Our target is L-rhamnose mutarotase from a Christensenellaceae bacterium, or possibly one domain of it. The site is largely helical, with contributions from nearby strands and loops.

Target sequence: MKKRYCFVIEINEDQMEDYVALHKNPWPETLKGLKDAGADELVIYRYKNFSILFYECEDINKVYKLWGANETCPKWNERLKNAYKISPKIDGSGDVETLEKIFDLNQQLAGKLEPY

Starting 94-residue minibinder: NEALIPLENAKKQLKNESEEIKDYVEDAIEVVKSGDLDAAKEFAKSAKKFIEKLKEEGEADWLIQMLAFLGTIVVKELDPEGNIDFNYDLNLIQ

Computed backbone of the complex, before any changes:
């Protein structure tokens, strides 16, 4: 069953345009690696110096375990090592800091809001 | 075992690295297969030494991060209570 997760990253002001440009023209292997890891959807929006990530997947912890074990992941993060000012820590333990979901039309039509 | 899938994938991706790096990944896989907490403790000790050696030798940061992450998978799989000291700052977000 697919779940929805949202992350917010603050990007260093002097790195924001490079961050945006990279995500508009990403490495093909990053796209493949995330898809192979089980990211059914990943959509990223920019607001000022914030990057807002929406995932749909069955299990975000599984996605990050598979993505982190793909060599493209650490190479991608090395490419962006100076970009992150504030980001959630993700170590595969299941402690992933996501935004609280407060409204989901289809879940609430079906009877109740789920946390993801 | 859910931890074996990412480890087996990493083995394939690192197949062209040095023998000692390939041995590290094989050791990680064997420890997870064993289910043995004492083996996980010994692995964590040797993994920390190996990662430090690679840092001193100037190994690429991406590879060091990847090996630290693989070690974290092993330790958290066999020691969910967190009694084994194996802590690395990892950034996996996009």

The binder initially rests its first and fourth helices on the target's Lys65 to Lys75 stretch, while its tail reaches toward target His23 and Tyr84. All structures and binding outcomes here are computed, not measured. Each variant is made from the baseline, the best design so far, and compared with it.

## Position 66

With p.Met66Leu, predicted association is favored over the baseline. In the binder's fourth helix, leucine covers target Ala69 and Glu71 as methionine did, and binder Gln13 gains a hydrogen bond to target Asn70. A less flexible hydrophobic side chain may settle this patch. We keep it.

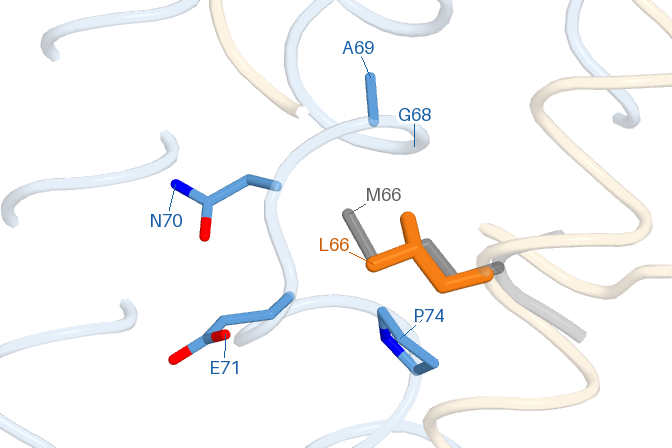
Here is p.Met66Leu near target Ala69 and Glu71, with the old side chain gray, the new one orange and target residues blue. Each close-up shows one of several predicted models, with close polar atoms joined by dashes; a bond that most other predictions lack is treated as absent in the text.

## Position 2

Variant p.Glu2Leu behaves as a weaker binder in the model. This first-helix mutation removes a like charge near target Asp59 and adds packing against target Lys62. Both sound helpful, so the contacts leave the loss unexplained.

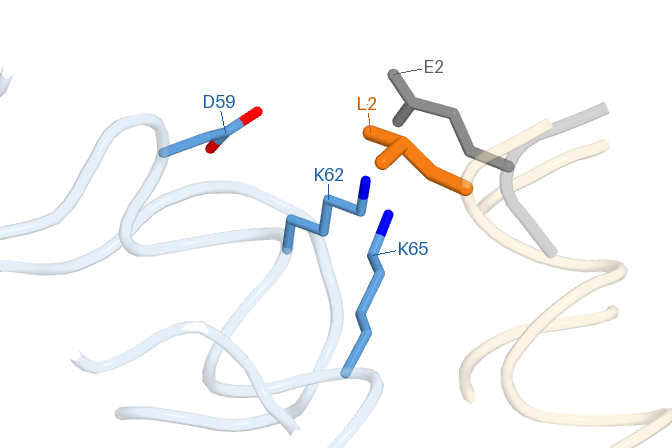
Mutation p.Glu2Leu is shown with target Asp59, Lys62 and Lys65.

## Positions 65 and 72

The binder bearing p.Gln65Arg+p.Thr72Glu is predicted to stick far worse. In the fourth helix, glutamine lay against target Pro74, and threonine grazed target Asp91 and Ser93. With both now charged, the binder cannot be placed reliably, and we cannot single out either mutation.

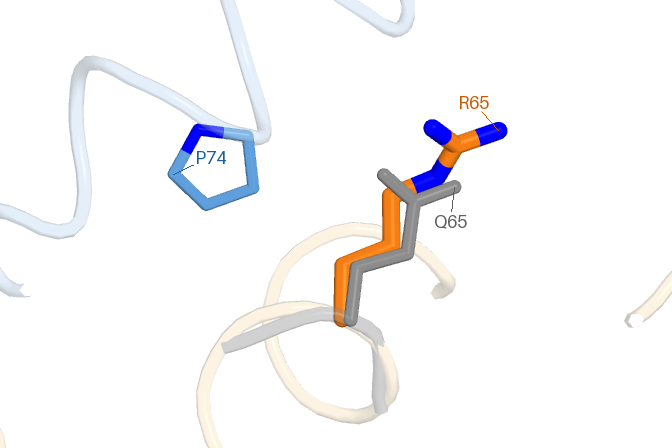
Mutation p.Gln65Arg is overlaid on the earlier pose beside target Pro74.

## Position 6

For p.Pro6Ile, modelled association is strongly disfavored. Proline touches target Lys65 and Leu66, whereas isoleucine retains only Lys65. Binder Ile5 also leaves target Leu66, and binder Gln13 trades its hydrogen bond to target Asn70 for one to the Ala69 backbone. Proline's compact ring may help seat the first helix.

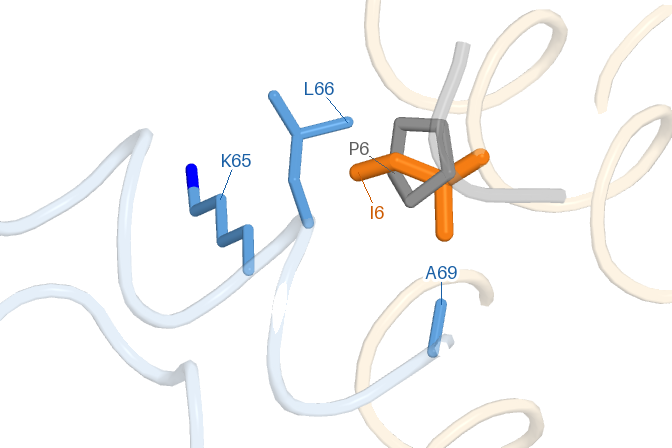
Mutation p.Pro6Ile appears with target Lys65, Leu66 and Ala69.

## Position 62

Variant p.Trp62Glu is predicted to be a badly compromised binder. This fourth-helix tryptophan spans target Glu71, Pro74 and Lys75. Glutamate loses Glu71 and brings a negative charge up to target Glu78. Lost coverage and repulsion probably both contribute.

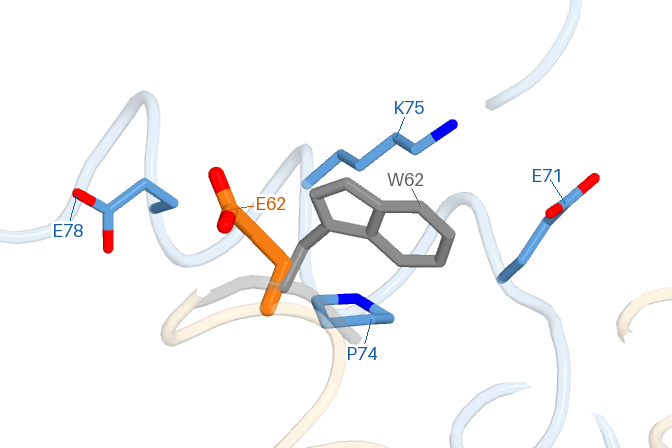
Mutation p.Trp62Glu faces target Glu71, Pro74, Lys75 and Glu78.

## Position 66 again

The binder bearing p.Leu66Asn sticks far worse in the model. Leucine's packing on target Ala69 and Glu71 gives way to an uncertain pose. Asparagine is similar in size but polar, suggesting that this spot needs a hydrophobic surface.

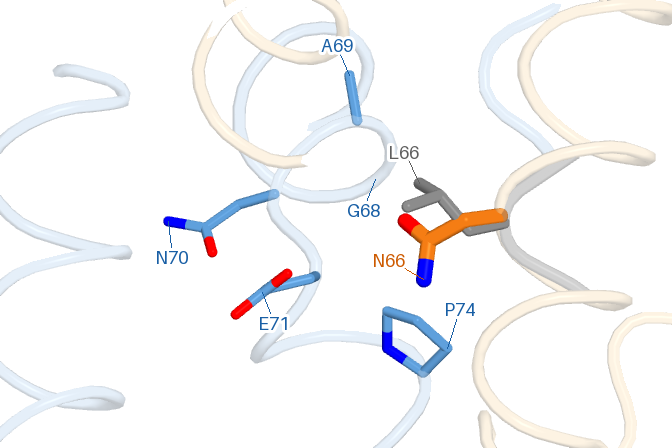
Mutation p.Leu66Asn is overlaid on the earlier pose near target Ala69 and Glu71.

## Positions 2 and 90

With p.Glu2Leu+p.Leu90Ile, predicted association is on par with the baseline. Binder Leu2 again meets target Lys62. In the tail, isoleucine packs against target Asp91, which leucine only brushed, and binder Asn91 gains a hydrogen bond to target Ser87. The tail mutation may offset the cost of p.Glu2Leu, but we keep neither.

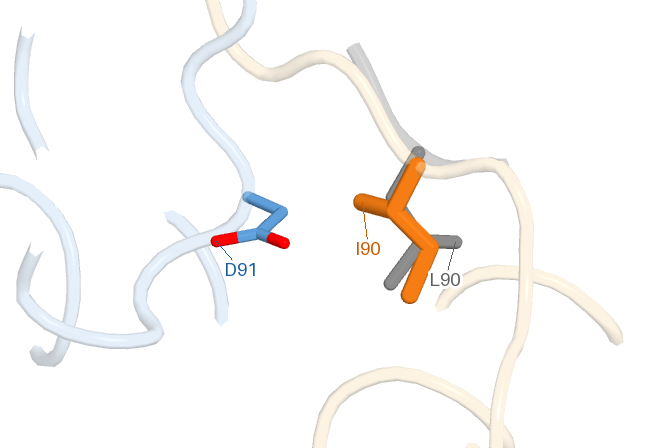
Mutation p.Leu90Ile is drawn beside target Asp91.

## Position 69

Variant p.Phe69Met behaves as an improved binder in the model. This fourth-helix residue keeps target Gly68 and Gly92 but gives up Lys65, Ala69 and Asp91. Meanwhile, binder Asn91 gains packing on target Asn77, and binder Gln94 trades a hydrogen bond to target Tyr64 for one to Trp76. Removing the bulky ring may let the tail reseat. This becomes our baseline.

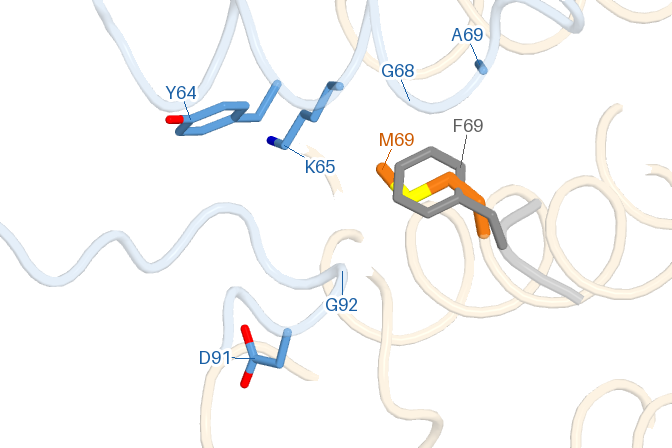
Mutation p.Phe69Met is shown among target Lys65, Gly68, Ala69, Asp91 and Gly92.

## Positions 92 and 94

The binder bearing p.Leu92Val+p.Gln94Ile is expected to stick about as well as the baseline. Valine preserves packing on target Tyr64 and Ile90 and adds Cys73. The terminal isoleucine loses hydrogen bonds to target Tyr19 and Tyr55 but gains packing on Ile44, Trp67 and Trp76. These exchanges seem to balance, and the baseline stays.

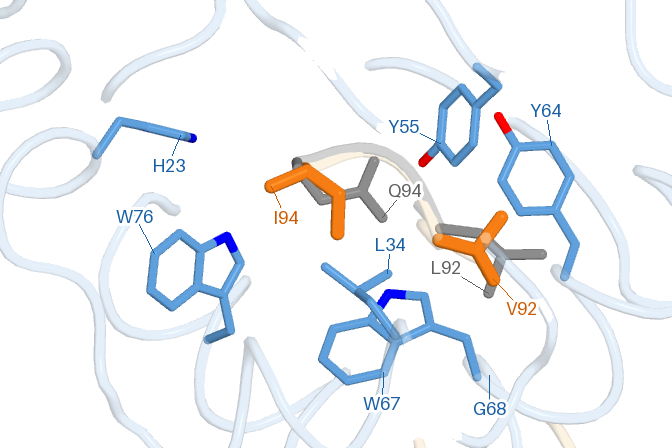
Mutations p.Leu92Val+p.Gln94Ile appear with target Leu34, Tyr55, Tyr64, Trp67 and Trp76.

## Position 73

For p.Ile73Leu, computed association roughly matches the baseline. Isoleucine in the fourth helix only skims target Lys65 and Ala69. Leucine packs against that lysine, and binder Glu2 forms a salt bridge to it, but binder Ile93 loses target Tyr84. With no clear gain, isoleucine stays.

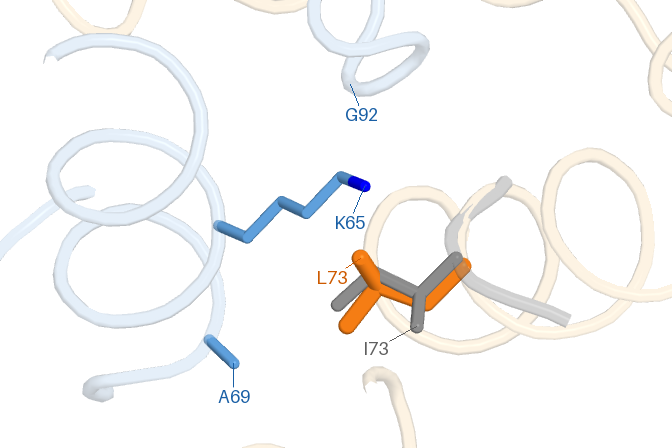
Mutation p.Ile73Leu is shown with target Lys65, Ala69 and Gly92.

## Position 62 again

Variant p.Trp62Pro is predicted to be a much poorer binder. Proline keeps target Pro74, Lys75 and Glu78 but, like glutamate, misses Glu71. The binder's tail also loses backbone hydrogen bonds to target Trp67 and Trp76. Proline may disturb the helix, but both replacements point to the value of tryptophan's broad ring.

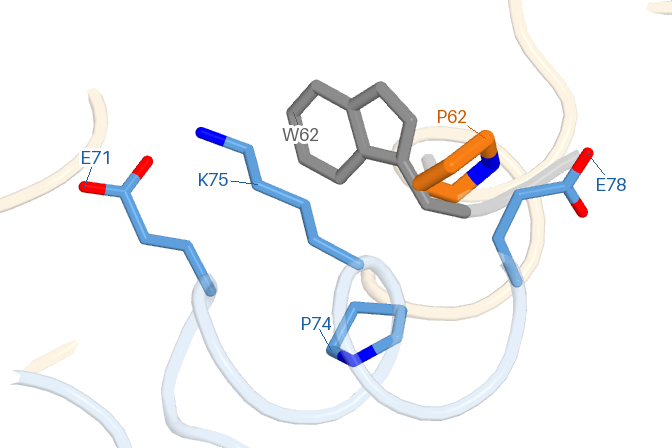
Mutation p.Trp62Pro faces target Glu71, Pro74, Lys75 and Glu78.

## Positions 93 and 94

The binder bearing p.Ile93Gly+p.Gln94Val is predicted to stick better than the baseline. Glycine gives up packing on target Phe7, Ile9 and Tyr84, but its backbone hydrogen-bonds to target Trp67 and Asn77. Valine retains backbone bonds to target Tyr19, His23 and Tyr84, loses those to Trp76 and glutamine's bond to Tyr55, and packs against Leu34 and Trp67. A slimmer tail may fit more comfortably, though we cannot divide the credit. Both mutations carry forward.

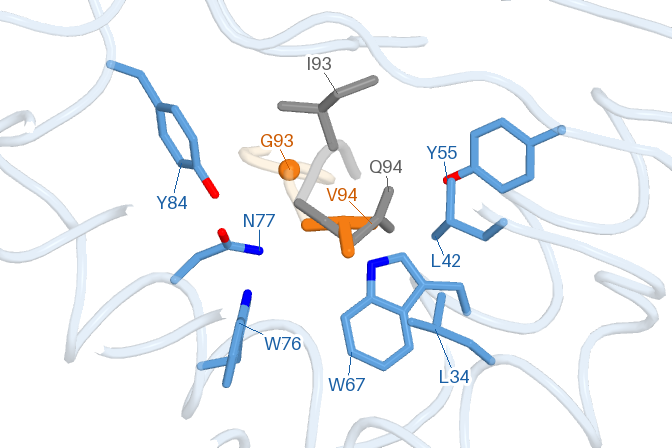
Mutations p.Ile93Gly+p.Gln94Val appear with target Leu34, Tyr55, Trp67, Asn77 and Tyr84.

## Position 90

With p.Leu90Phe, predicted association is strongly disfavored. Leucine makes only glancing contact with the target's Pro88 to Ile90 loop. Phenylalanine adds a backbone hydrogen bond to target Ile90, but binder Asn91 loses packing on target Asn77, and binder Val94 on target Trp67. The ring may displace the tail.

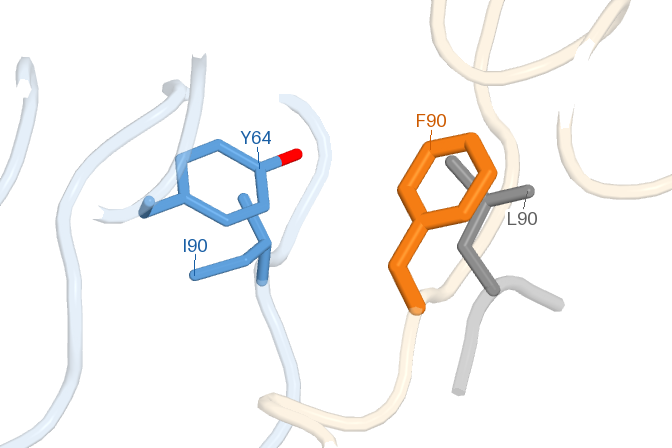
Mutation p.Leu90Phe is shown with target Tyr64 and Ile90.

## Positions 72 and 73

Variant p.Thr72Gly+p.Ile73Phe behaves as a severely compromised binder in the model. The original residues rest on target Ile90 and Lys65, respectively, and no dependable pose emerges without them. Glycine could loosen the helix, or phenylalanine could crowd the interface, but the pair does not tell us which.

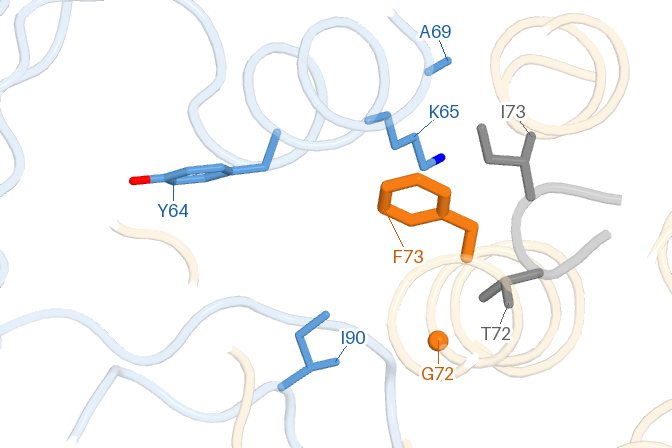
Mutations p.Thr72Gly+p.Ile73Phe appear with target Tyr64, Lys65, Ala69 and Ile90.

## Position 13

The binder bearing p.Gln13Tyr is expected to stick far worse. In the first helix, tyrosine preserves packing on target Asn70 and Glu71 and the hydrogen bond to Asn70. However, it loses the bond to Glu71's backbone, and binder Trp62 leaves Glu71 too. Glutamine's slender amide seems better suited here.

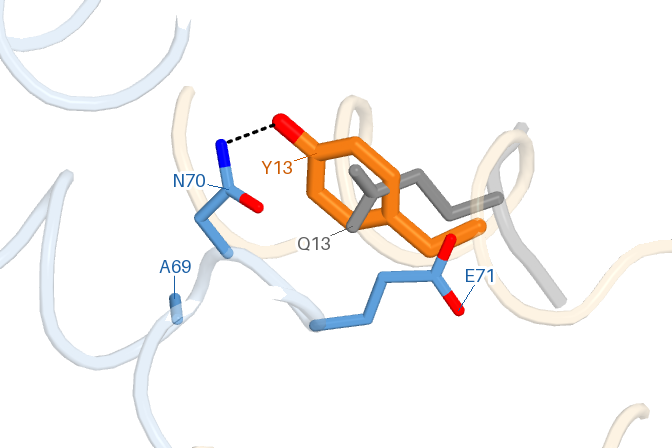
Mutation p.Gln13Tyr is drawn with target Ala69, Asn70 and Glu71.

## Position 69 again

For p.Met69Ile, modelled association is about level with the baseline. Isoleucine keeps methionine's contacts with target Gly68 and Ile90 while dropping Lys65. Either aliphatic side chain seems adequate, and we retain methionine.

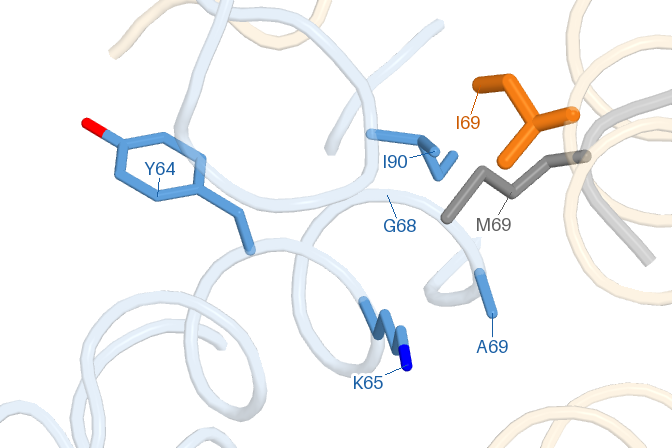
Mutation p.Met69Ile is shown with target Lys65, Gly68 and Ile90.

## Position 70

Variant p.Leu70Met is predicted to be a much weaker binder. This fourth-helix leucine sits on target Ala69, while methionine finds no stable contact. Binder Asp89 gains packing on target Lys89, but binder Leu92 loses its backbone hydrogen bond to target Trp67. Leucine's branched shape may support the helix better.

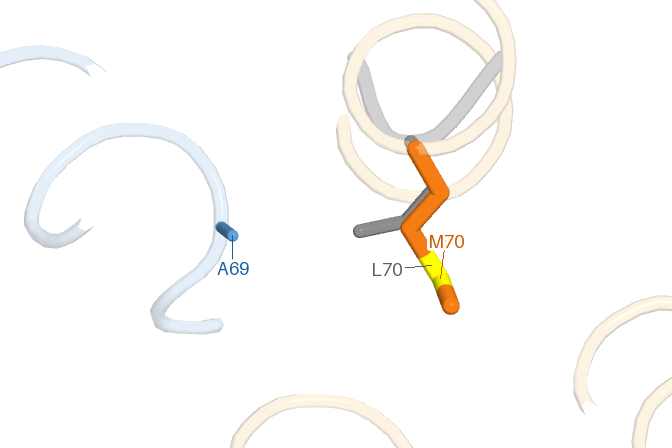
Mutation p.Leu70Met appears beside target Ala69.

## The resulting design

Our best design carries p.Met66Leu+p.Phe69Met+p.Ile93Gly+p.Gln94Val. It is predicted to bind far better than the starting design, with a confidently modelled interface.

Final sequence: NEALIPLENAKKQLKNESEEIKDYVEDAIEVVKSGDLDAAKEFAKSAKKFIEKLKEEGEADWLIQLLAMLGTIVVKELDPEGNIDFNYDLNLGV

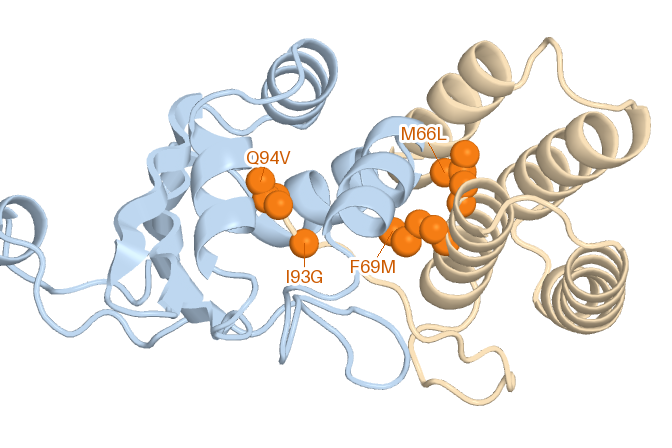
The whole complex shows the target in pale blue and the binder in pale orange, with side chains that differ from the start as orange spheres.

So what does this target want? On the binder's fourth helix, the predictions favor broad, aromatic Trp62 over target Glu71, Pro74 and Lys75, leucines at 66 and 70 against target Ala69, and methionine or isoleucine at 69 over target Gly68. On the first helix, they favor compact Pro6 and hydrogen-bonding Gln13. In the tail, they favor Gly93 and Val94 together, with the backbone bonding to target Tyr19, His23, Trp67, Asn77 and Tyr84.

The predictions disfavor aromatic rings at binder positions 13, 69 and 90, polar asparagine at 66, glutamate or proline at 62, and methionine at 70. They also argue against new charges at 65 and 72 together, and against pairing glycine at 72 with phenylalanine at 73.